Q: A phenylalanine sits on a strand of this target, an LTD domain-containing protein from Armatimonadota, in a patch it shares with leucines. How does an antibody Fv engage such a site? Here are the sequences.

Target: MIRIVGVQRHESPQKEFILLQNQGSLRINLKGHVIASESAIANSDLSFAAHAFPDEALIPPGMYVLLSTGSGESRWTKTKEGALLYYAYMNRETPVWFHTNGAVHVLSLQHTYADRGPALLLR

Starting Fv: VH: QVQLQQSGPRLVRPSQTLSLTCAISGDSITGLLVYWSWIRQSPSRGLEWLGRTFYFNGWNNDYAVSVKSRITVNPDTSRNQFTLQLNSVTPEDTALYYCARSSLQGPPHAFDYWGQGTLVTVSS VL: QSALTQPASVSGSPGQSITISCTGTSSDIGGGKYVTWYQQHPDKAPKVLLYYVNRRPSGVSSRFSGSKSGNTASLTISGLQAEDQADYHCSSPSLLTPYVFGGGTKLTVL

The two are predicted to dock like this:
């Protein structure tokens, strides 16, 4: 399970982040997770105060994701204690969480339905 | 092992600046996801968080609203230490002052290491 | 006034169980699971007793347990011992400030 450990709000997007941790016992693919503010969910409007991870990153048990609001390229790094930390970026020019006062949520894919086209006929 | 060692004067006159230093051993002040705070304690107010410094894309500070106009917390990377400056003190600033560490990786949002404490009296 | 409300004092006899409450709002205690309890003996710095509501650091007795419901966190001490006589503080992150503390509770072991 991916859980939020901390939210650092700031008026500069480069200094604003959300820290996440895989608190489960299995590796978890970051892709398919969405971070959303309470207001985004309550108002059915995910256009601003939400982020869907596009990252094909397998987060080991106990390891971290730092979601920066600012600009950058996603990468793996290590803390000095040797823990793995995955940097992810929202690439926003303004803060996202700074003006939120409510909870921040982690949403994940529970079920995927994939439609198959005519290719089923002639493999 | 992480240790925090405080230093600074114990008597400060009203309207002057209270200055304290916290020296860090066993950890780096630029540690990722680590916060360096000042906290004070008095019989009337209990424990009161004053402010912190931390490194994330440059140095950052957060200050309690109650002291924000008077407080500065400065890191010193070369000495691996950080300081408290509290301007324009009054007798209500008399308290036992602590420096403390917190980390988002350890016990999250908990102060896991504390300095020894410095009792600062503000009096004429 | 402290941001979190604790009773000023509680007492109990050796062997009994006691509970110390810490009440805040949806902006702090009610907003997450990062409640911390500190034990502070006279002339000592506070020491982390519980974190993440109910987790014990290495070296903390299983007699100390924690819980949270709504905006109230609770510290329970079972099998009370003389050395448990101390001040107990709760804390939480808050939406408005990184840390808020309770006013502290003096525990007297009778």
């Amino acid at each position: 399970m991916i859980r939020i450990v901390g939210v650092q709000r700031h008026e500069s997007p480069q200094k604003e982040f959300i820290l996440l941790q895989n608190q489960g016992s299995l590796r978890i693919n970051l892709k398919g997770h969405v971070i959303a503010s309470e207001s985004a969910i309550a108002n059915s409007d995910l256009s601003f105060a939400a982020h869907a991870f596009p990252d094909e990153a397998l987060i080991p048990p106990g390891m971290y994701v730092l979601l920066s609001t600012g600009s950058g390229e996603s990468r793996w790094t290590k803390t000095k204690e040797g823990a793995l930390l995955y940097y992810a970026y929202m690439n926003r020019e303004t803060p996202v969480w700074f003006h939120t006062n409510g909870a921040v949520h982690v949403l994940s894919l529970q079920h995927t339905y994939a439609d198959r086209g005519p290719a089923l006929l002639l493999r | 092992q992480v240790q925090l060692q405080q230093s600074g004067p114990r008597l400060v006159r009203p309207s002057q600046t209270l200055s304290l230093t916290c020296a860090i051993s066993g950890d780096s002040i630029t540690g990722l996801l680590v916060y360096w705070s000042w906290i004070r304690q008095s019989p009337s107010r209990g424990l009161e968080w004053l402010g912190r410094t931390f490194y994330f894309n440059g140095w950052n500070n957060d200050y309690a609203v109650s002291v924000k106009s008077r407080i500065t917390v400065n890191p010193d990377t070369s000495r691996n230490q950080f300081t408290l400056q509290l301007n324009s003190v009054t007798p209500e600033d008399t308290a036992l002052y602590y420096c403390a560490r917190s980390s988002l990786q350890g016990p999250p949002h908990a102060f896991d290491y504390w300095g020894q404490g410095t009792l600062v009296t503000v009096s004429s | 006034q402290s941001a979190l409300t604790q009773p000023a004092s509680v007492s109990g006899s050796p062997g009994q169980s006691i509970t110390i409450s810490c009440t805040g709002t949806s902006s702090d205690i009610g907003g997450g699971k990062y409640v911390t309890w500190y034990q502070q003996h006279p002339d000592k710095a506070p020491k982390v007793l519980l974190y993440y509501v109910n987790r014990r650091p290495s070296g903390v007795s299983s007699r100390f347990s924690g819980s949270k419901s709504g905006n109230t966190a609770s510290l329970t001490i079972s099998g009370l011992q003389a050395e448990d006589q101390a001040d107990y503080h709760c804390s939480s992150p808050s939406l408005l400030t990184p840390y808020v503390f309770g006013g502290g509770t003096k525990l007297t072991v009778l």

A: That phenylalanine, F17, meets HC L33, HC F56 and HC L104. HC and LC mark the antibody's heavy and light chains, unprefixed residues belong to the target, and numbering is sequential along each chain. All structures and binding outcomes here are computed, not measured at the bench. Each variant is compared with the reference, the best design so far.

Q: What does LC Y34F do?

A: This CDR-L1 tyrosine hydrogen-bonds to the I4 backbone and rests against V5. With the swap, computed binding is about level. Phenylalanine keeps the V5 contact without the bond, suggesting that the hydroxyl adds little. The reference keeps tyrosine.

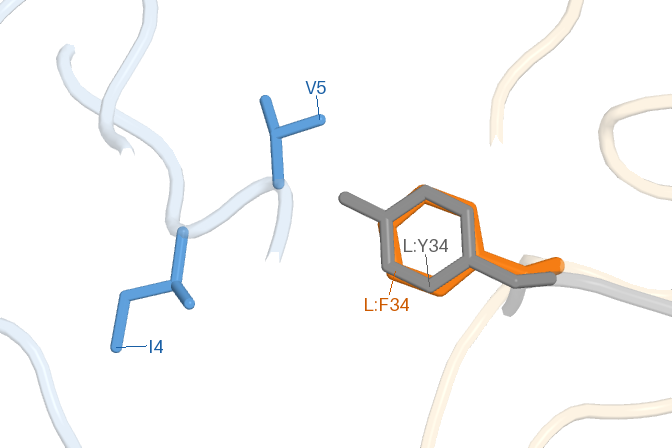
LC Y34F beside I4 and V5, with the old side chain gray, the new one orange and target residues blue. Throughout, dashed lines are the polar contacts of just the one model drawn; only those that persist from model to model count as bonds in the text.

Q: And LC Y52R, in CDR-L2?

A: The tyrosine only grazes Q23. The variant is predicted to bind far more weakly and has no reliable pose. Repulsion from nearby R3 is one possible cause.

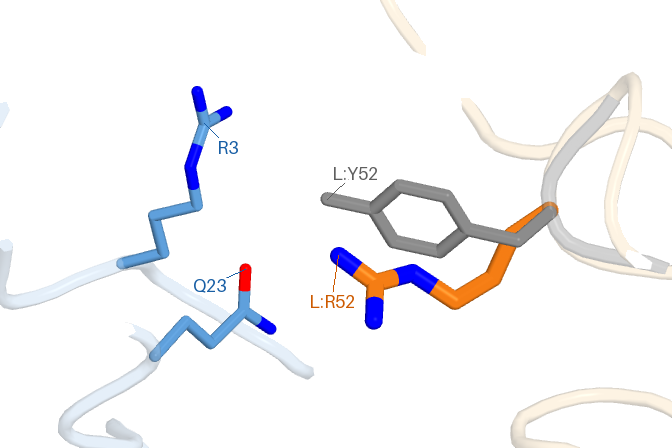
LC Y52R, laid onto the reference pose, with R3 and Q23.

Q: What about HC F56M?

A: This CDR-H2 ring lies against K15, F17 and L66. Computed binding drops sharply. The antibody cannot be placed with confidence, but flexible methionine may be a poor substitute for a broad, flat ring.

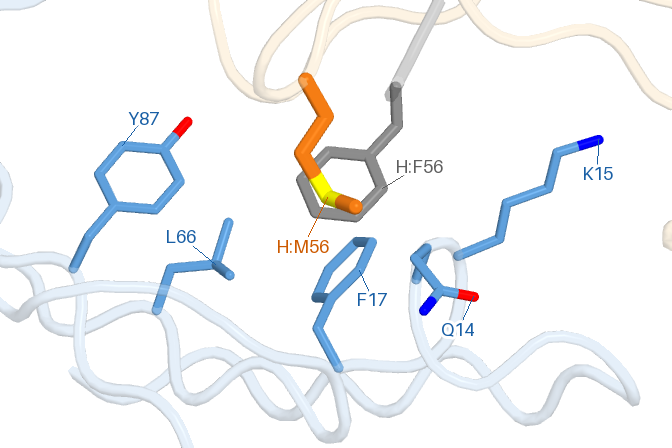
HC F56M with Q14, K15, F17, L66 and Y87.

Q: How does HC N60Q fare?

A: The asparagine, also in CDR-H2, touches K15 and hydrogen-bonds to it. Glutamine comes out far behind in the prediction. No dependable pose emerges, though the extra methylene could push the amide out of position.

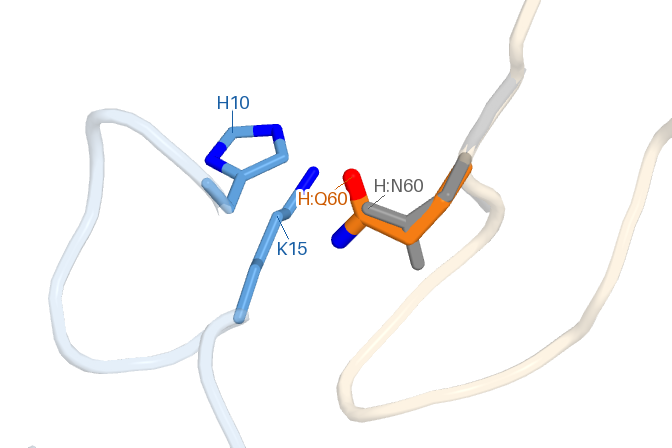
HC N60Q, overlaid on the reference pose, with H10 and K15.

Q: What happens with LC Y34W?

A: This replaces the tyrosine contacting I4 and V5, and gives a much poorer predicted binder. Its pose is uncertain; the double ring may be too bulky for the space.

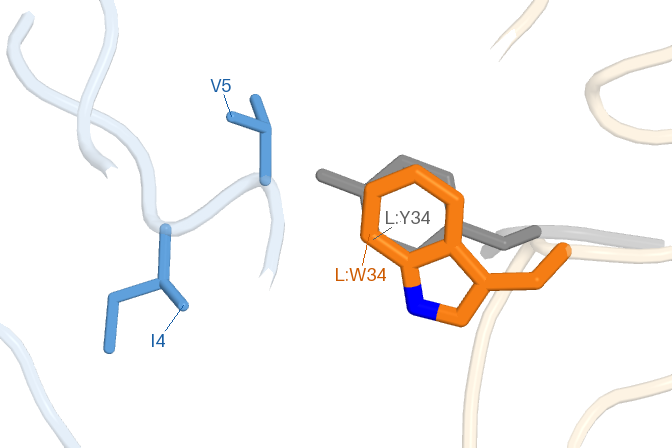
LC Y34W with I4 and V5.

Q: And HC F56I?

A: The ring against K15, F17 and L66 becomes a branched side chain. The variant is expected to be a far weaker binder, with no trustworthy pose. Hydrophobicity alone apparently cannot replace the ring's shape.

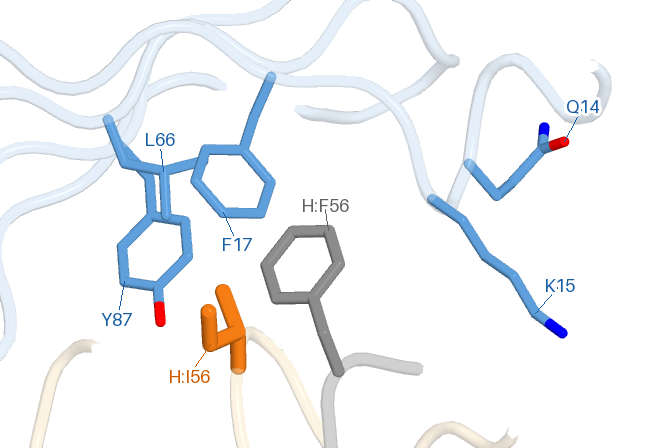
HC F56I among Q14, K15, F17, L66 and Y87.

Q: What does isoleucine do in LC Y34I?

A: It replaces the tyrosine at I4 and V5, and computed binding goes down steeply. The new contacts are unresolved, but a short side chain that branches near the backbone probably cannot lie where the ring does.

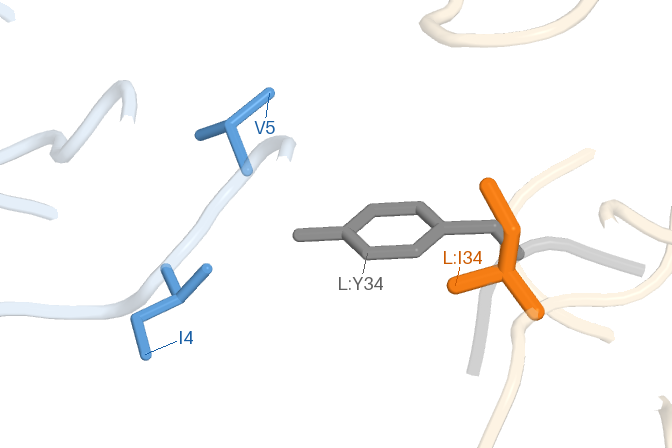
LC Y34I, placed on the reference pose, with I4 and V5.

Q: What about its neighbor, with LC K33N?

A: The lysine holds a positive charge close to the positive R3. This variant is predicted to bind more tightly. Neutral asparagine hardly touches R3, so the gain probably reflects relief from repulsion. The swap enters the reference.

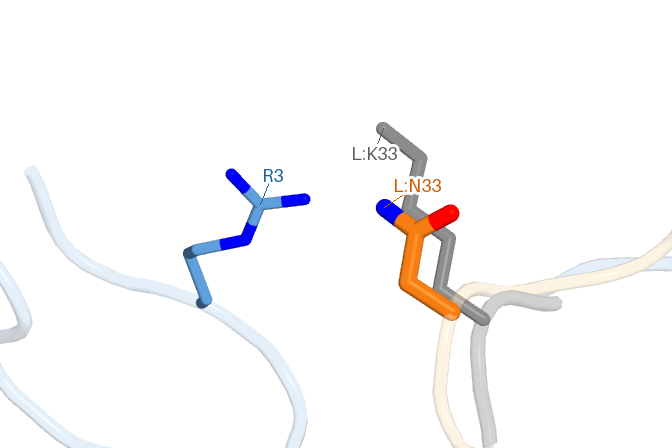
LC K33N beside R3.

Q: How does LC L95Q compare?

A: In the reference, this CDR-L3 leucine leans on G102. The prediction is roughly a tie, so leucine stays. Glutamine keeps that contact and hydrogen-bonds to the G102 backbone, while HC L104 picks up V5. The new bond may merely repay the cost of taking an amide out of water.

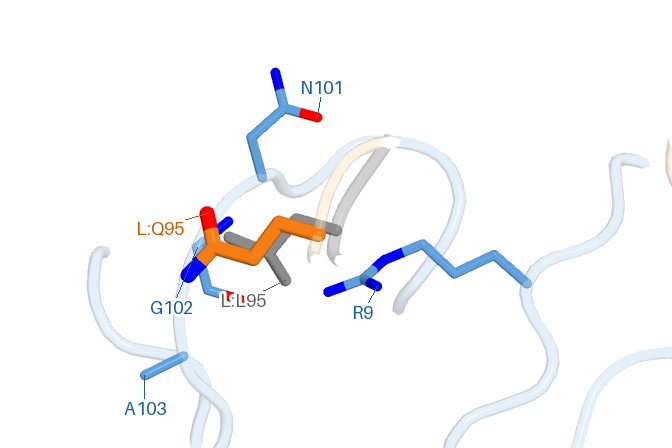
LC L95Q with R9, N101, G102 and A103.

Q: And HC F56D?

A: Aspartate replaces the ring touching K15, F17 and L66. It comes out far behind in the prediction, without a credible pose. Any attraction to K15 seems insufficient to offset losing the ring and putting a charge beside hydrophobic residues.

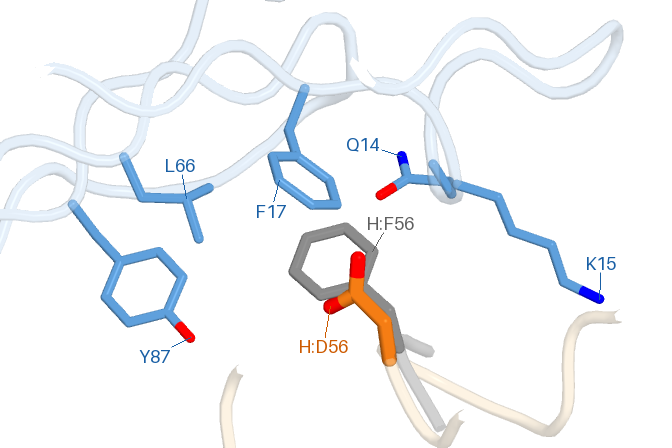
HC F56D, laid onto the reference pose, with Q14, K15, F17, L66 and Y87.

Q: What does LC Y52F do?

A: In the current reference, the tyrosine hydrogen-bonds to R3 and Q23. Computed binding scarcely moves, and tyrosine is retained. Phenylalanine loses both bonds and just brushes Q23, so an uncharged ring appears to be enough.

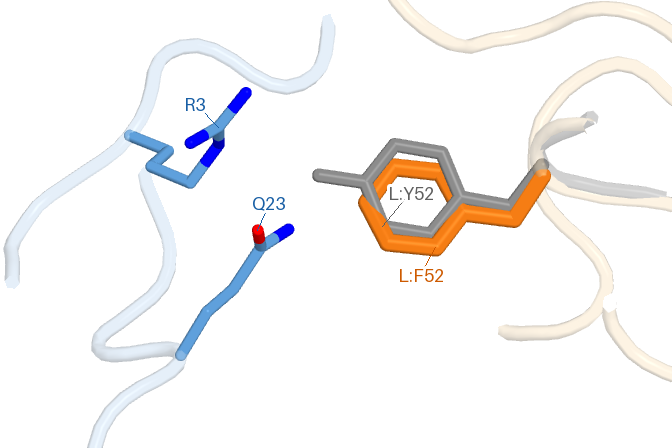
LC Y52F with R3 and Q23.

Q: What about HC G58K?

A: This CDR-H2 glycine makes only glancing contact with K15. The variant is a poorer predicted binder. Lysine finds no lasting partner, and the pose shifts. HC F54 trades Q8 for K15, HC F56 loses K15, and HC N57 loses its bond to the Q14 backbone, although HC S28 gains packing with K80 and HC Y35 with Q8. Glycine may allow a loop shape that lysine disfavors.

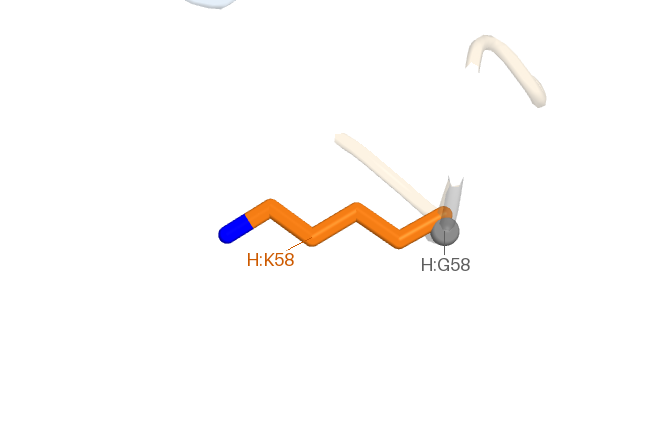
HC G58K, with the old binder laid onto the new pose and no target residue close enough to draw.

Q: How does HC Q105L fare?

A: This CDR-H3 glutamine lies against Y64 and T79 and hydrogen-bonds to T79 and E81. Computed binding goes up by a large margin, making this variant the reference. Leucine gives up those bonds, keeps the packing and has a backbone hydrogen bond to Y64. HC L33 also gains contact with L66, and HC L104 and HC P108 with V5. A nonpolar side chain probably suits the Y64 surface and helps neighboring residues settle.

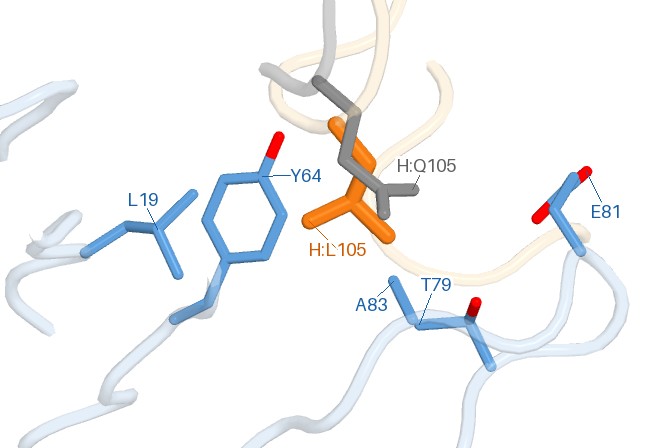
HC Q105L with L19, Y64, T79, E81 and A83.

Q: And LC Y34L?

A: The tyrosine now touches I4 and V5 and hydrogen-bonds to Q23 and the I4 backbone. The variant is predicted to bind more weakly. Leucine barely reaches V5, and HC L104 loses its own V5 contact. Since phenylalanine is tolerated in the starting design, the missing ring is the likelier cause than the missing hydroxyl.

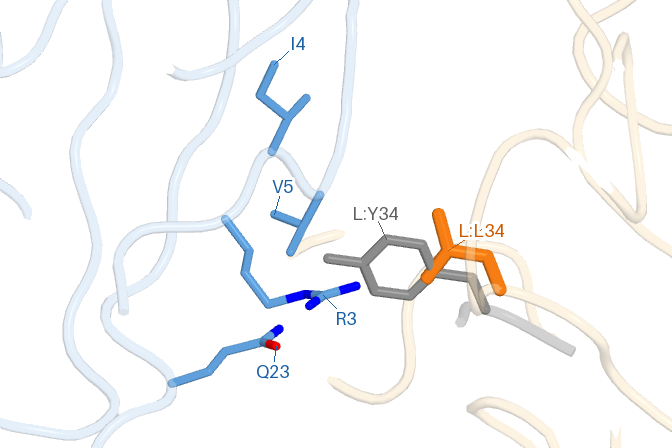
LC Y34L with R3, I4, V5 and Q23.

Q: What happens with LC L95F?

A: Here the leucine contacts G102 and A103. Predicted binding is essentially unchanged, and the reference stands. Phenylalanine rests on N101 and G102, suggesting that this target loop accepts quite different partners.

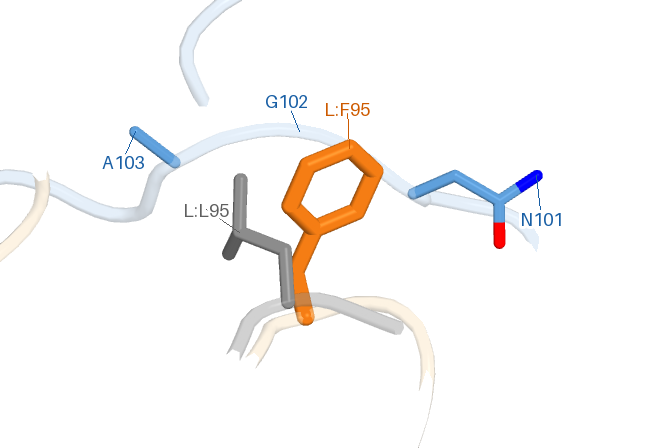
LC L95F with N101, G102 and A103.

Q: What about LC R55K?

A: This CDR-L2 arginine has no consistent contact with the target. The variant comes out about even in the prediction and is not carried forward. Lysine also lacks a partner and keeps the charge, so presumably little changes at the interface.

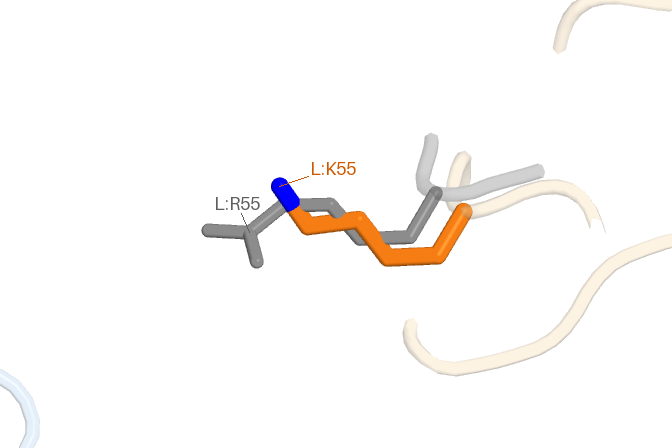
LC R55K, with no target residue near enough to draw.

Q: And HC F54L?

A: This CDR-H2 phenylalanine sits against Q8. The variant is expected to be a stronger binder and becomes the reference. Leucine touches both Q8 and F17. Q8 loses its hydrogen bond with HC R52, but gains one with HC Y35, plus packing from HC Y35 and HC N60. The smaller side chain may let this cluster fit together better.

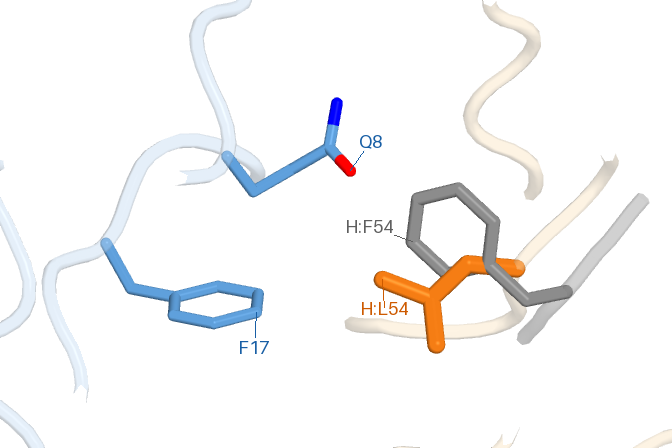
HC F54L with Q8 and F17.

Q: Which design is best overall?

A: The one carrying HC F54L/Q105L and LC K33N. It is predicted to bind far more tightly than the start, with a confidently modelled interface.

Final Fv: VH: QVQLQQSGPRLVRPSQTLSLTCAISGDSITGLLVYWSWIRQSPSRGLEWLGRTLYFNGWNNDYAVSVKSRITVNPDTSRNQFTLQLNSVTPEDTALYYCARSSLLGPPHAFDYWGQGTLVTVSS VL: QSALTQPASVSGSPGQSITISCTGTSSDIGGGNYVTWYQQHPDKAPKVLLYYVNRRPSGVSSRFSGSKSGNTASLTISGLQAEDQADYHCSSPSLLTPYVFGGGTKLTVL

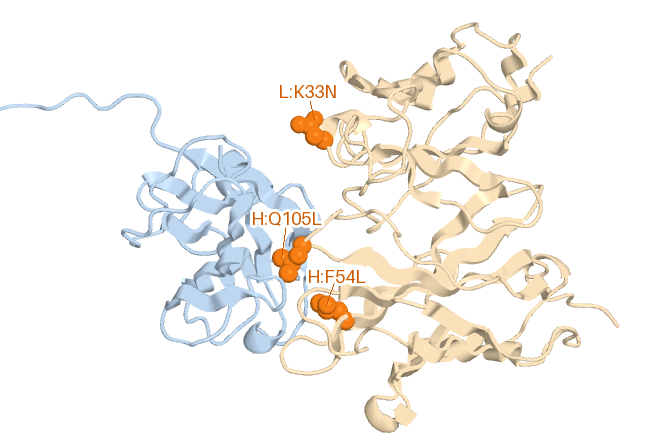
The whole final complex, with the target pale blue, the binder pale orange and side chains that differ from the start as orange spheres.

Q: What does this target want from a binder?

A: The predictions favor well-fitted hydrophobic side chains across its strands: phenylalanine at HC 56 against K15, F17 and L66, leucine at HC 54 by Q8 and F17, and leucine at HC 105 against Y64 and T79. On the light chain, they favor tyrosine or phenylalanine at LC 34 and LC 52, and neutral asparagine over lysine at LC 33. LC 95 is more permissive.

HC L33, HC L104 and HC P108 extend the modelled hydrophobic surface, while HC Y35, HC N57 and HC H109 supply hydrogen bonds to Q8 and the backbones of Q14 and V5, respectively. No variant tests those positions.

The predictions argue against positive charge near R3, replacing the six-membered rings at HC 56 or LC 34, lengthening HC N60 to glutamine, and putting lysine in place of HC G58.